The target is a phage family protein.

Target sequence: MNMATHTQLTDEQSTEAAIQKAGKTAPRVTPADIDEAITGEFYFTASDGVEGASGHRPNSVRAGTALGLLTFCVLVLRNGFTVTGESACASPENFDPQIGRDIARKNAREKIWMLEGYLLKQRLHDWANPGPGVA

Starting minibinder sequence: MTELQKEFDKYADSLYNDVKAGKISKIEAFDKLFDKAIELAKKAESEDDLEHFVNSMHDFAQKI

Structure prediction before any mutation:
């Protein structure tokens, strides 16, 4: 009884110490931290993308209109990783290019918040399961 | 605090109690909390929700 409990407590104490160290060295994330991670912002409509890739505009007026209402944002992070977001406007009458860009950026930026959560998950895993020769 | 933020915090408290009761490990609890954050992030109405989820995970990691 006591020997098994003692061994179990020792393992739990080691894991707890690693998690506490991870938590203390993993600072909270602010909107400013997200902004600092972004080193490039790029925007285009689906119409721009199709023309850029093929050299041609769509033959269909319906397709050409729809592609112009779809805005993409690509955010490039400091480490070279990319995230994308998009915004689709329901009708040409309501389309505002700046609103399209703002929504697309917001949707791309949301992915960075979840990447920060993933990084914390990975840090806790690494500290609980260190490789040979890692402190 | 939004309803999603309250839901997340209640779930985190439940996981903390399970860890203290010895029902799950600390790593297991954090993995469940992360999965919940991913689930609720799909419903998030604003950056405030996402910031809350991420930083509640940080707070949770410090407490366990």
């Amino acid at each position: 009884m006591n020997m098994a409990t003692h061994t179990q407590l020792t393992d739990e104490q080691s894991t707890e110490a690693a998690i506490q160290k991870a938590g203390k060295t993993a600072p909270r994330v602010t909107p400013a931290d997200i902004d600092e991670a972004i080193t490039g912002e790029f925007y285009f409509t689906a119409s721009d993308g199709v023309e850029g890739a093929s050299g041609h505009r769509p033959n269909s007026v319906r397709a050409g209109t729809a592609l112009g209402l779809l805005t993409f944002c690509v955010l490039v992070l400091r480490n070279g990783f990319t995230v994308t977001g998009e915004s689709a406007c329901a009708s040409p009458e309501n389309f505002d290019p700046q609103i399209g860009r703002d929504i697309a950026r917001k949707n791309a930026r949301e992915k960075i918040w979840m990447l920060e959560g993933y990084l914390l998950k990975q840090r806790l895993h690494d500290w609980a399961n260190p490789g040979p020769g890692v402190a | 605090m939004t309803e999603l933020q309250k839901e997340f915090d209640k779930y985190a408290d439940s996981l903390y109690n399970d860890v203290k009761a010895g029902k799950i490990s600390k790593i297991e609890a954090f993995d469940k909390l992360f999965d919940k954050a991913i689930e609720l992030a799909k419903k998030a109405e604003s950056e405030d929700d996402l910031e809350h989820f991420v930083n509640s995970m940080h707070d949770f990691a410090q407490k366990i």

All structures and binding changes described here are computational predictions, not experimental observations.

## Design 1

The F30I/N55M/H58T variant is predicted to bind far less strongly than its parent, the starting binder. In the parent, F30 lies against target L120, K121 and L124, while N55 and H58 hydrogen-bond to the target backbone at V29 and A26. Methionine cannot replace the amide's hydrogen bonding, and threonine may be too short, but the variant has no reliable structure to confirm this.

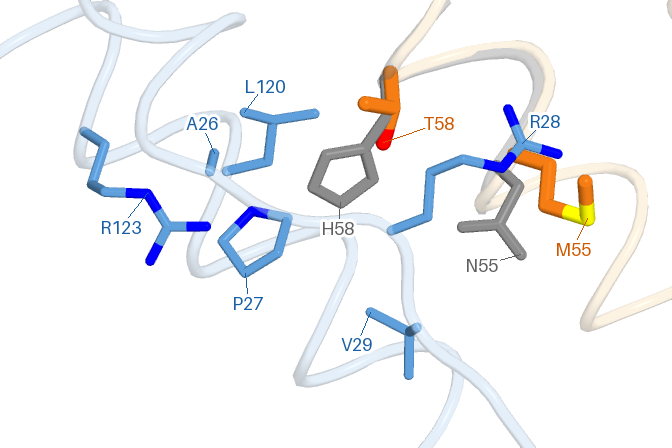
Binder replacements H58T and N55M are overlaid on the parent's pose near target A26, R28 and V29, with old side chains gray, new ones orange and target residues blue. The close-ups each come from a single predicted structure, whose polar contacts are dashed; a bond that most other predictions lack is treated as absent in the text.

## Design 2

For K26I/F34Y/E51Q, the predicted verdict is a greatly impaired binder. The parent's K26 touches target E16 and I19, its F34 covers target G117, Y118 and K121, and its E51 meets target P31 and W113. The variant cannot be placed with confidence, and the effects of removing two charges and adding a hydroxyl cannot be separated.

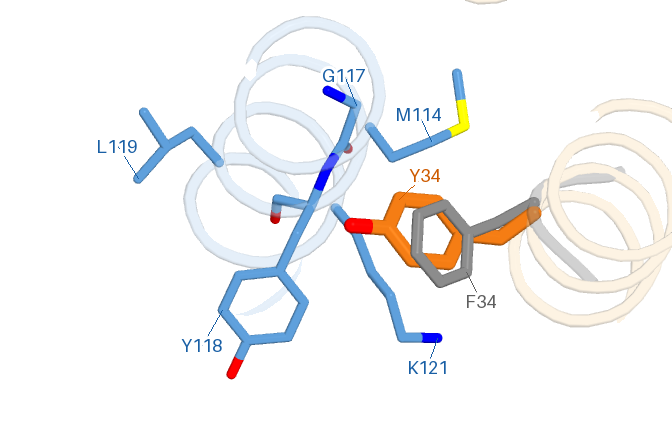
F34Y is overlaid on the parent's pose beside target G117, Y118 and K121.

## Design 3

Following F34W/E51F/A61L, computed affinity falls far below the parent's. All three side chains grow, including the binder's A61 beside target L124. Target G117, lacking a side chain, may leave a hollow that fits phenylalanine better than tryptophan or tyrosine, although no dependable complex supports that inference.

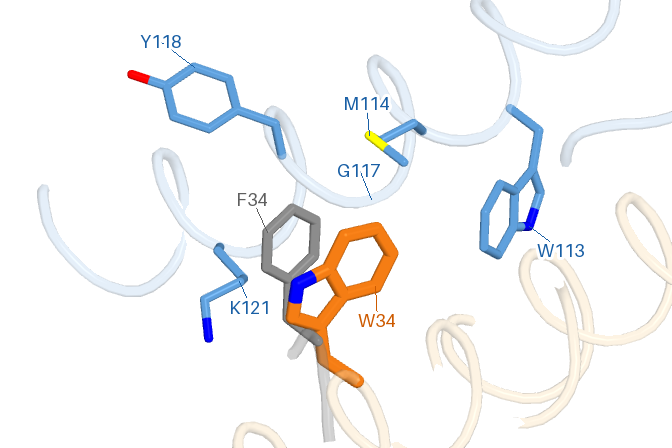
F34W is shown with target M114, G117, Y118 and K121.

## Design 4

The I27M/E51L variant is expected to bind much more weakly than the parent. Binder I27 originally nestles among target I19, L124 and A128, and binder E51 rests on target P31 and W113. Hydrophobic replacements look reasonable for such neighbors, yet no convincing bound arrangement emerges. The contacts do not explain the loss.

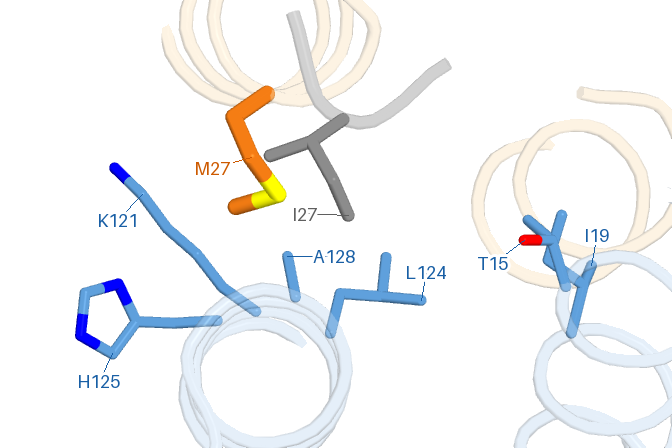
I27M is shown among target I19, L124 and A128.

## Design 5

A37M/H58Y/Q62W gives a binder predicted to be improved. Binder M37 packs against target M114, which alanine only grazed. Binder Y58 trades histidine's backbone hydrogen bond for one to target R123 and lies against target P27, V29 and L120. Binder W62 gives up a hydrogen bond to target G23 but covers target I19, A26 and P27, and the binder's unchanged M57 now meets target G117. Together, the larger side chains probably bury more nonpolar surface. This design becomes the parent.

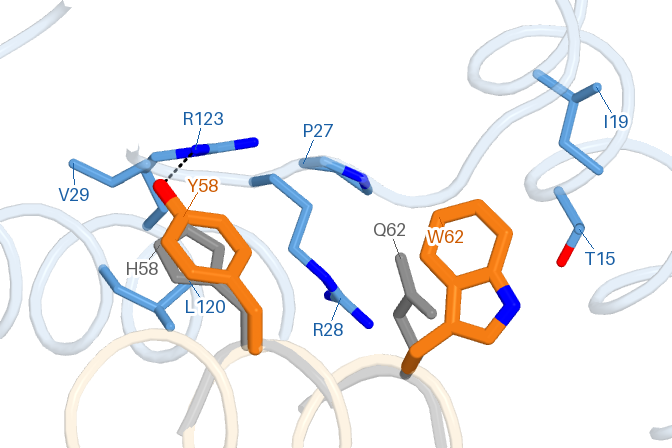
H58Y and Q62W appear near target I19, P27 and R123, with the old binder overlaid on the new pose.

## Design 6

Modelled affinity decreases sharply from the parent's after M37L/E47Q/L50M. In the parent, M37 touches target M114, L50 touches target E110 and W113, and E47 forms a salt bridge with target R109 and a hydrogen bond to target W113. Neutral glutamine cannot keep the salt bridge, a plausible cause, though the variant's own contacts are uncertain.

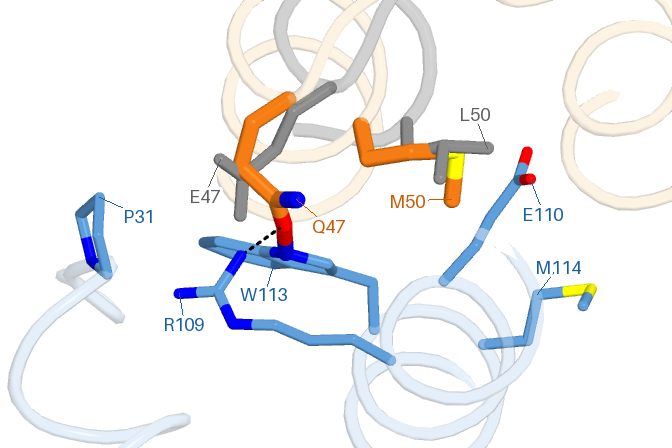
E47Q and L50M are shown with target R109, E110 and W113.

## Design 7

In the prediction, I38F/Y58V/W62F binds far less strongly than the parent. Binder F38 still touches target M114, but binder V58 loses the hydrogen bond to target R123 and only brushes target A26 and L120. Binder F62 contacts target G23 and K24 instead of tryptophan's partners. The reduced coverage around target P27 probably contributes.

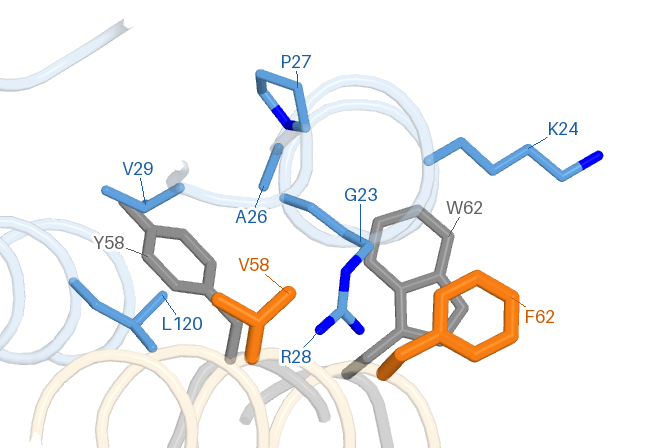
W62F and Y58V are shown with target G23, K24, A26 and L120.

## Design 8

The computed verdict on F30M/I38L/L50S is an improvement over the parent. Binder M30 keeps target K121 and L124 while releasing L120, and binder L38 preserves the contact with target M114. Binder S50 still touches target W113 and now hydrogen-bonds to target E110. A hydroxyl may suit that carboxylate better than leucine does, although its contribution is not isolated. All three replacements are carried forward.

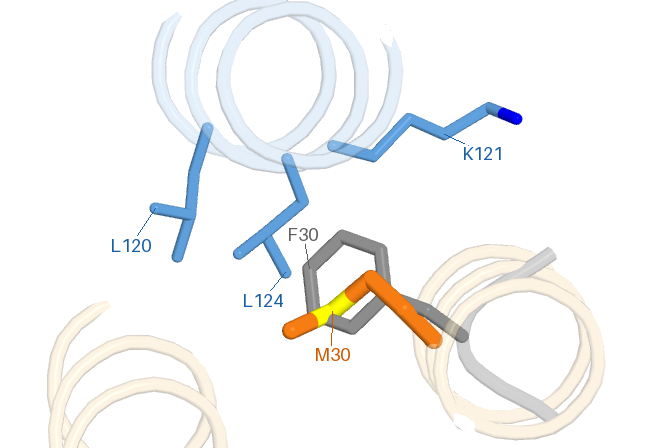
F30M is shown beside target L120, K121 and L124.

## Design 9

With I27Y/N55F/D59K, predicted affinity drops steeply relative to the parent. There, binder I27 sits against target L124, H125 and A128, binder N55 bonds to the backbone of target V29, and binder D59 pairs with target R28. The variant yields no trustworthy complex, but phenylalanine cannot supply that hydrogen bond, lysine may repel the arginine, and tyrosine may crowd its site.

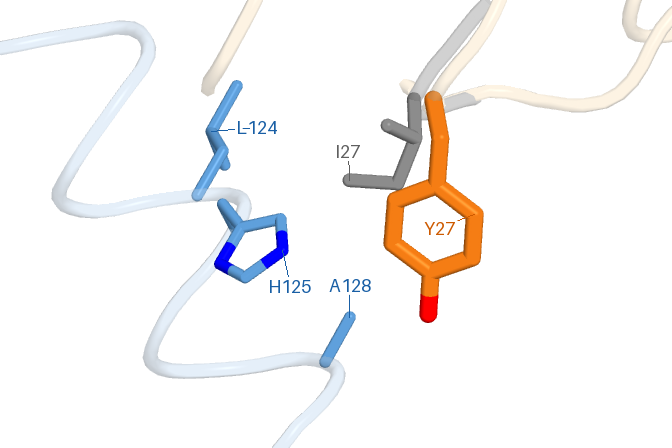
I27Y is overlaid on the parent's pose near target L124, H125 and A128.

## Design 10

The I27V/E45K variant is predicted to bind more strongly than the parent. Binder V27 retains target H125 but no longer reaches L124 or A128. Binder position 45, in a loop, only grazes target K106 with either charge. These contacts offer no clear reason for the gain. The variant becomes the new parent.

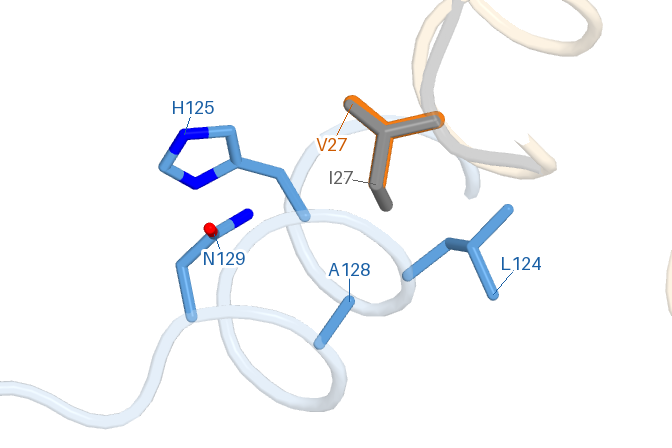
I27V appears near target L124, H125 and A128, with the old binder overlaid on the new pose.

## Design 11

K26E/E47Q/N55E is modelled as a severely impaired binder. The parent's K26 scarcely reaches target L124, whereas its E47 and N55 make polar bonds to target R109, W113 and V29. The new contacts are unresolved, but this second loss involving E47Q is consistent with a need for the salt bridge to target R109.

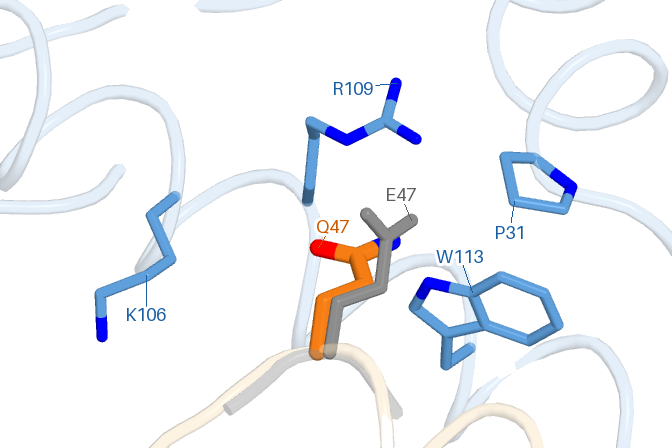
E47Q is overlaid on the parent's pose beside target P31, R109 and W113.

## Design 12

Expected affinity after M37Q/E51L/N55D lies far below the parent's. Glutamine puts a polar group where binder M37 met target M114, and leucine replaces binder E51 beside target P31 and W113. Aspartate matches binder N55 in size but lacks its side-chain hydrogen-bond donor, which may break the link to target V29. Without a reliable structure, this remains an inference.

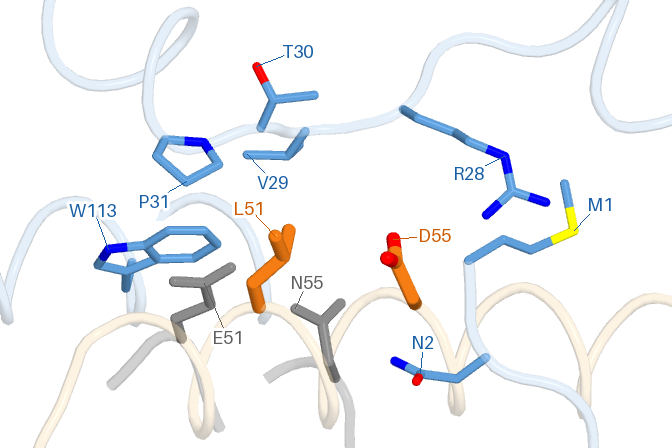
E51L and N55D are shown with target R28, V29, P31 and W113.

## Design 13

The S50L/Y58I/W62M variant is computed to bind less strongly than the parent. Binder L50 touches target E110 without serine's hydrogen bond, binder I58 keeps only target L120, and binder M62 makes no lasting contact where tryptophan covered target T25, A26 and P27. New packing between binder D31 and target K121 apparently does not compensate.

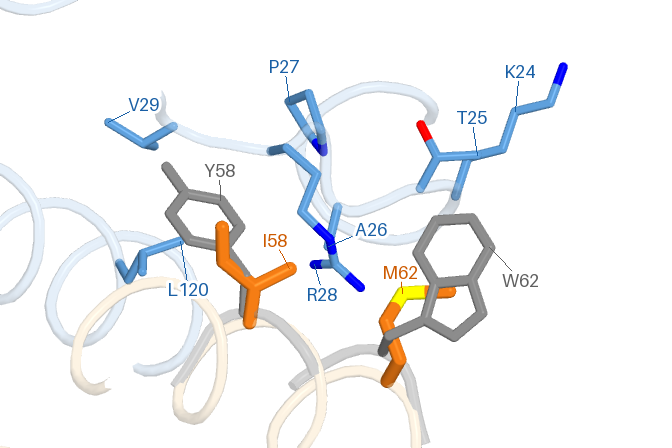
Y58I and W62M are shown with target T25, A26, P27 and L120.

## Design 14

For Y16I/M37H, the predicted verdict is an impaired binder. Binder position 16, in the first helix, has no persistent target contact before or after, and binder H37 touches target M114 as methionine did. Binder M30 and V54 even gain contacts with target L120 and E116, respectively. The contacts leave the decline unexplained, though polar histidine may be a poorer partner for methionine.

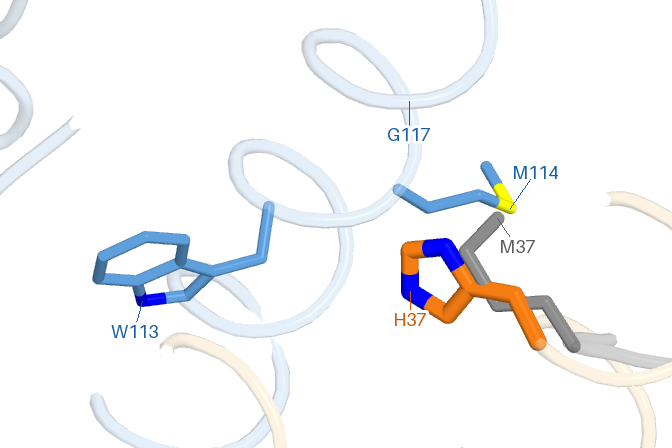
M37H is shown beside target W113, M114 and G117.

## Design 15

Following A61L/W62E, modelled affinity decreases relative to the parent. Binder L61 reaches target G23, L120 and L124, where alanine made only glancing contacts, and binder E62 forms a salt bridge with target R28. However, tryptophan's packing on the target loop disappears, as does the hydrogen bond from binder Y58 to target R123. These losses seem to outweigh the gains.

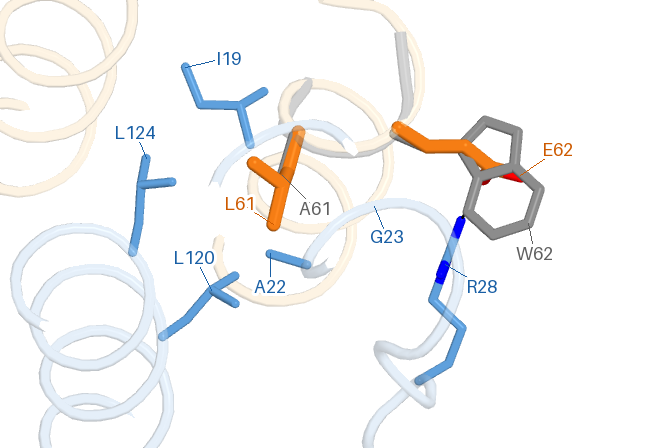
W62E and A61L appear near target G23, R28, L120 and L124, with the old binder overlaid on the new pose.

## Design 16

The M30V/L38F variant is predicted to bind much less strongly than the parent. Binder V30 keeps target L124 but loses K121, and binder F38 fails to hold leucine's contact with target M114. Binder V27 also leaves target H125, while binder M57 shifts from target G117 to L120. Shrinking one side chain and enlarging another may alter how the second helix sits.

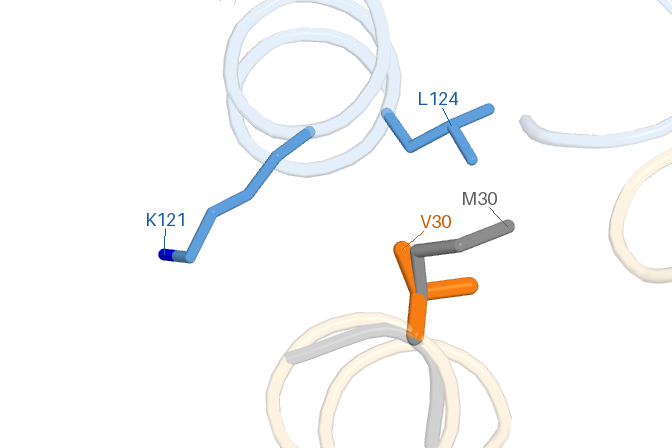
M30V appears near target K121 and L124, with the old binder overlaid on the new pose.

## What the predictions favor

Design 10 is the best overall and is predicted to bind far more strongly than the starting binder. It carries I27V/F30M/A37M/I38L/E45K/L50S/H58Y/Q62W, accumulated from designs 5, 8 and 10.

Final sequence: MTELQKEFDKYADSLYNDVKAGKISKVEAMDKLFDKMLELAKKAKSEDDSEHFVNSMYDFAWKI

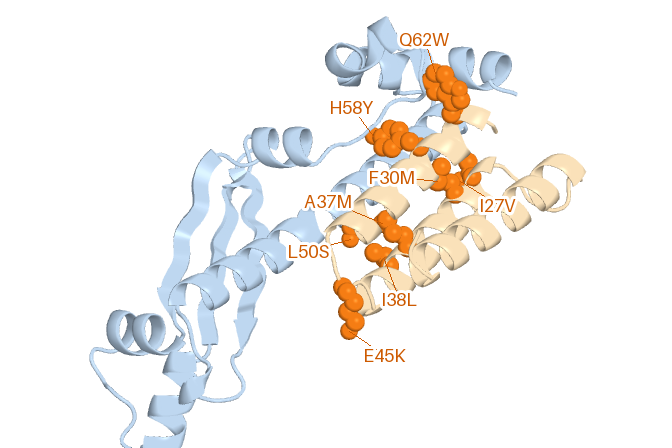
The final complex shows the target in pale blue and the binder in pale orange, with side chains that differ from the start as orange spheres.

Along the binder's second helix, the predictions favor nonpolar side chains of fitting size: V27 against target H125, M30 against target K121 and L124, F34 over target G117, and M37, L38 and A41 around target M114. Binder D31 adds a salt bridge to target K121.

Along the third helix, they favor acidic E47 and D59 opposite target R109 and R28, a small hydroxyl-bearing S50 for target E110, and the amide of N55 for the backbone of target V29. Binder E51 and V54 rest against target W113. The large aromatics Y58 and W62 cover the target loop between T25 and V29, with the tyrosine also bonding to target R123.

The predictions disfavor designs that replace binder E47, E51 or N55, enlarge binder positions 27 or 34, put phenylalanine at 38 or a beta-branched residue at 30, or shrink the aromatics at 58 and 62. Because every design combines replacements, these preferences are inferred from recurring patterns rather than established one position at a time.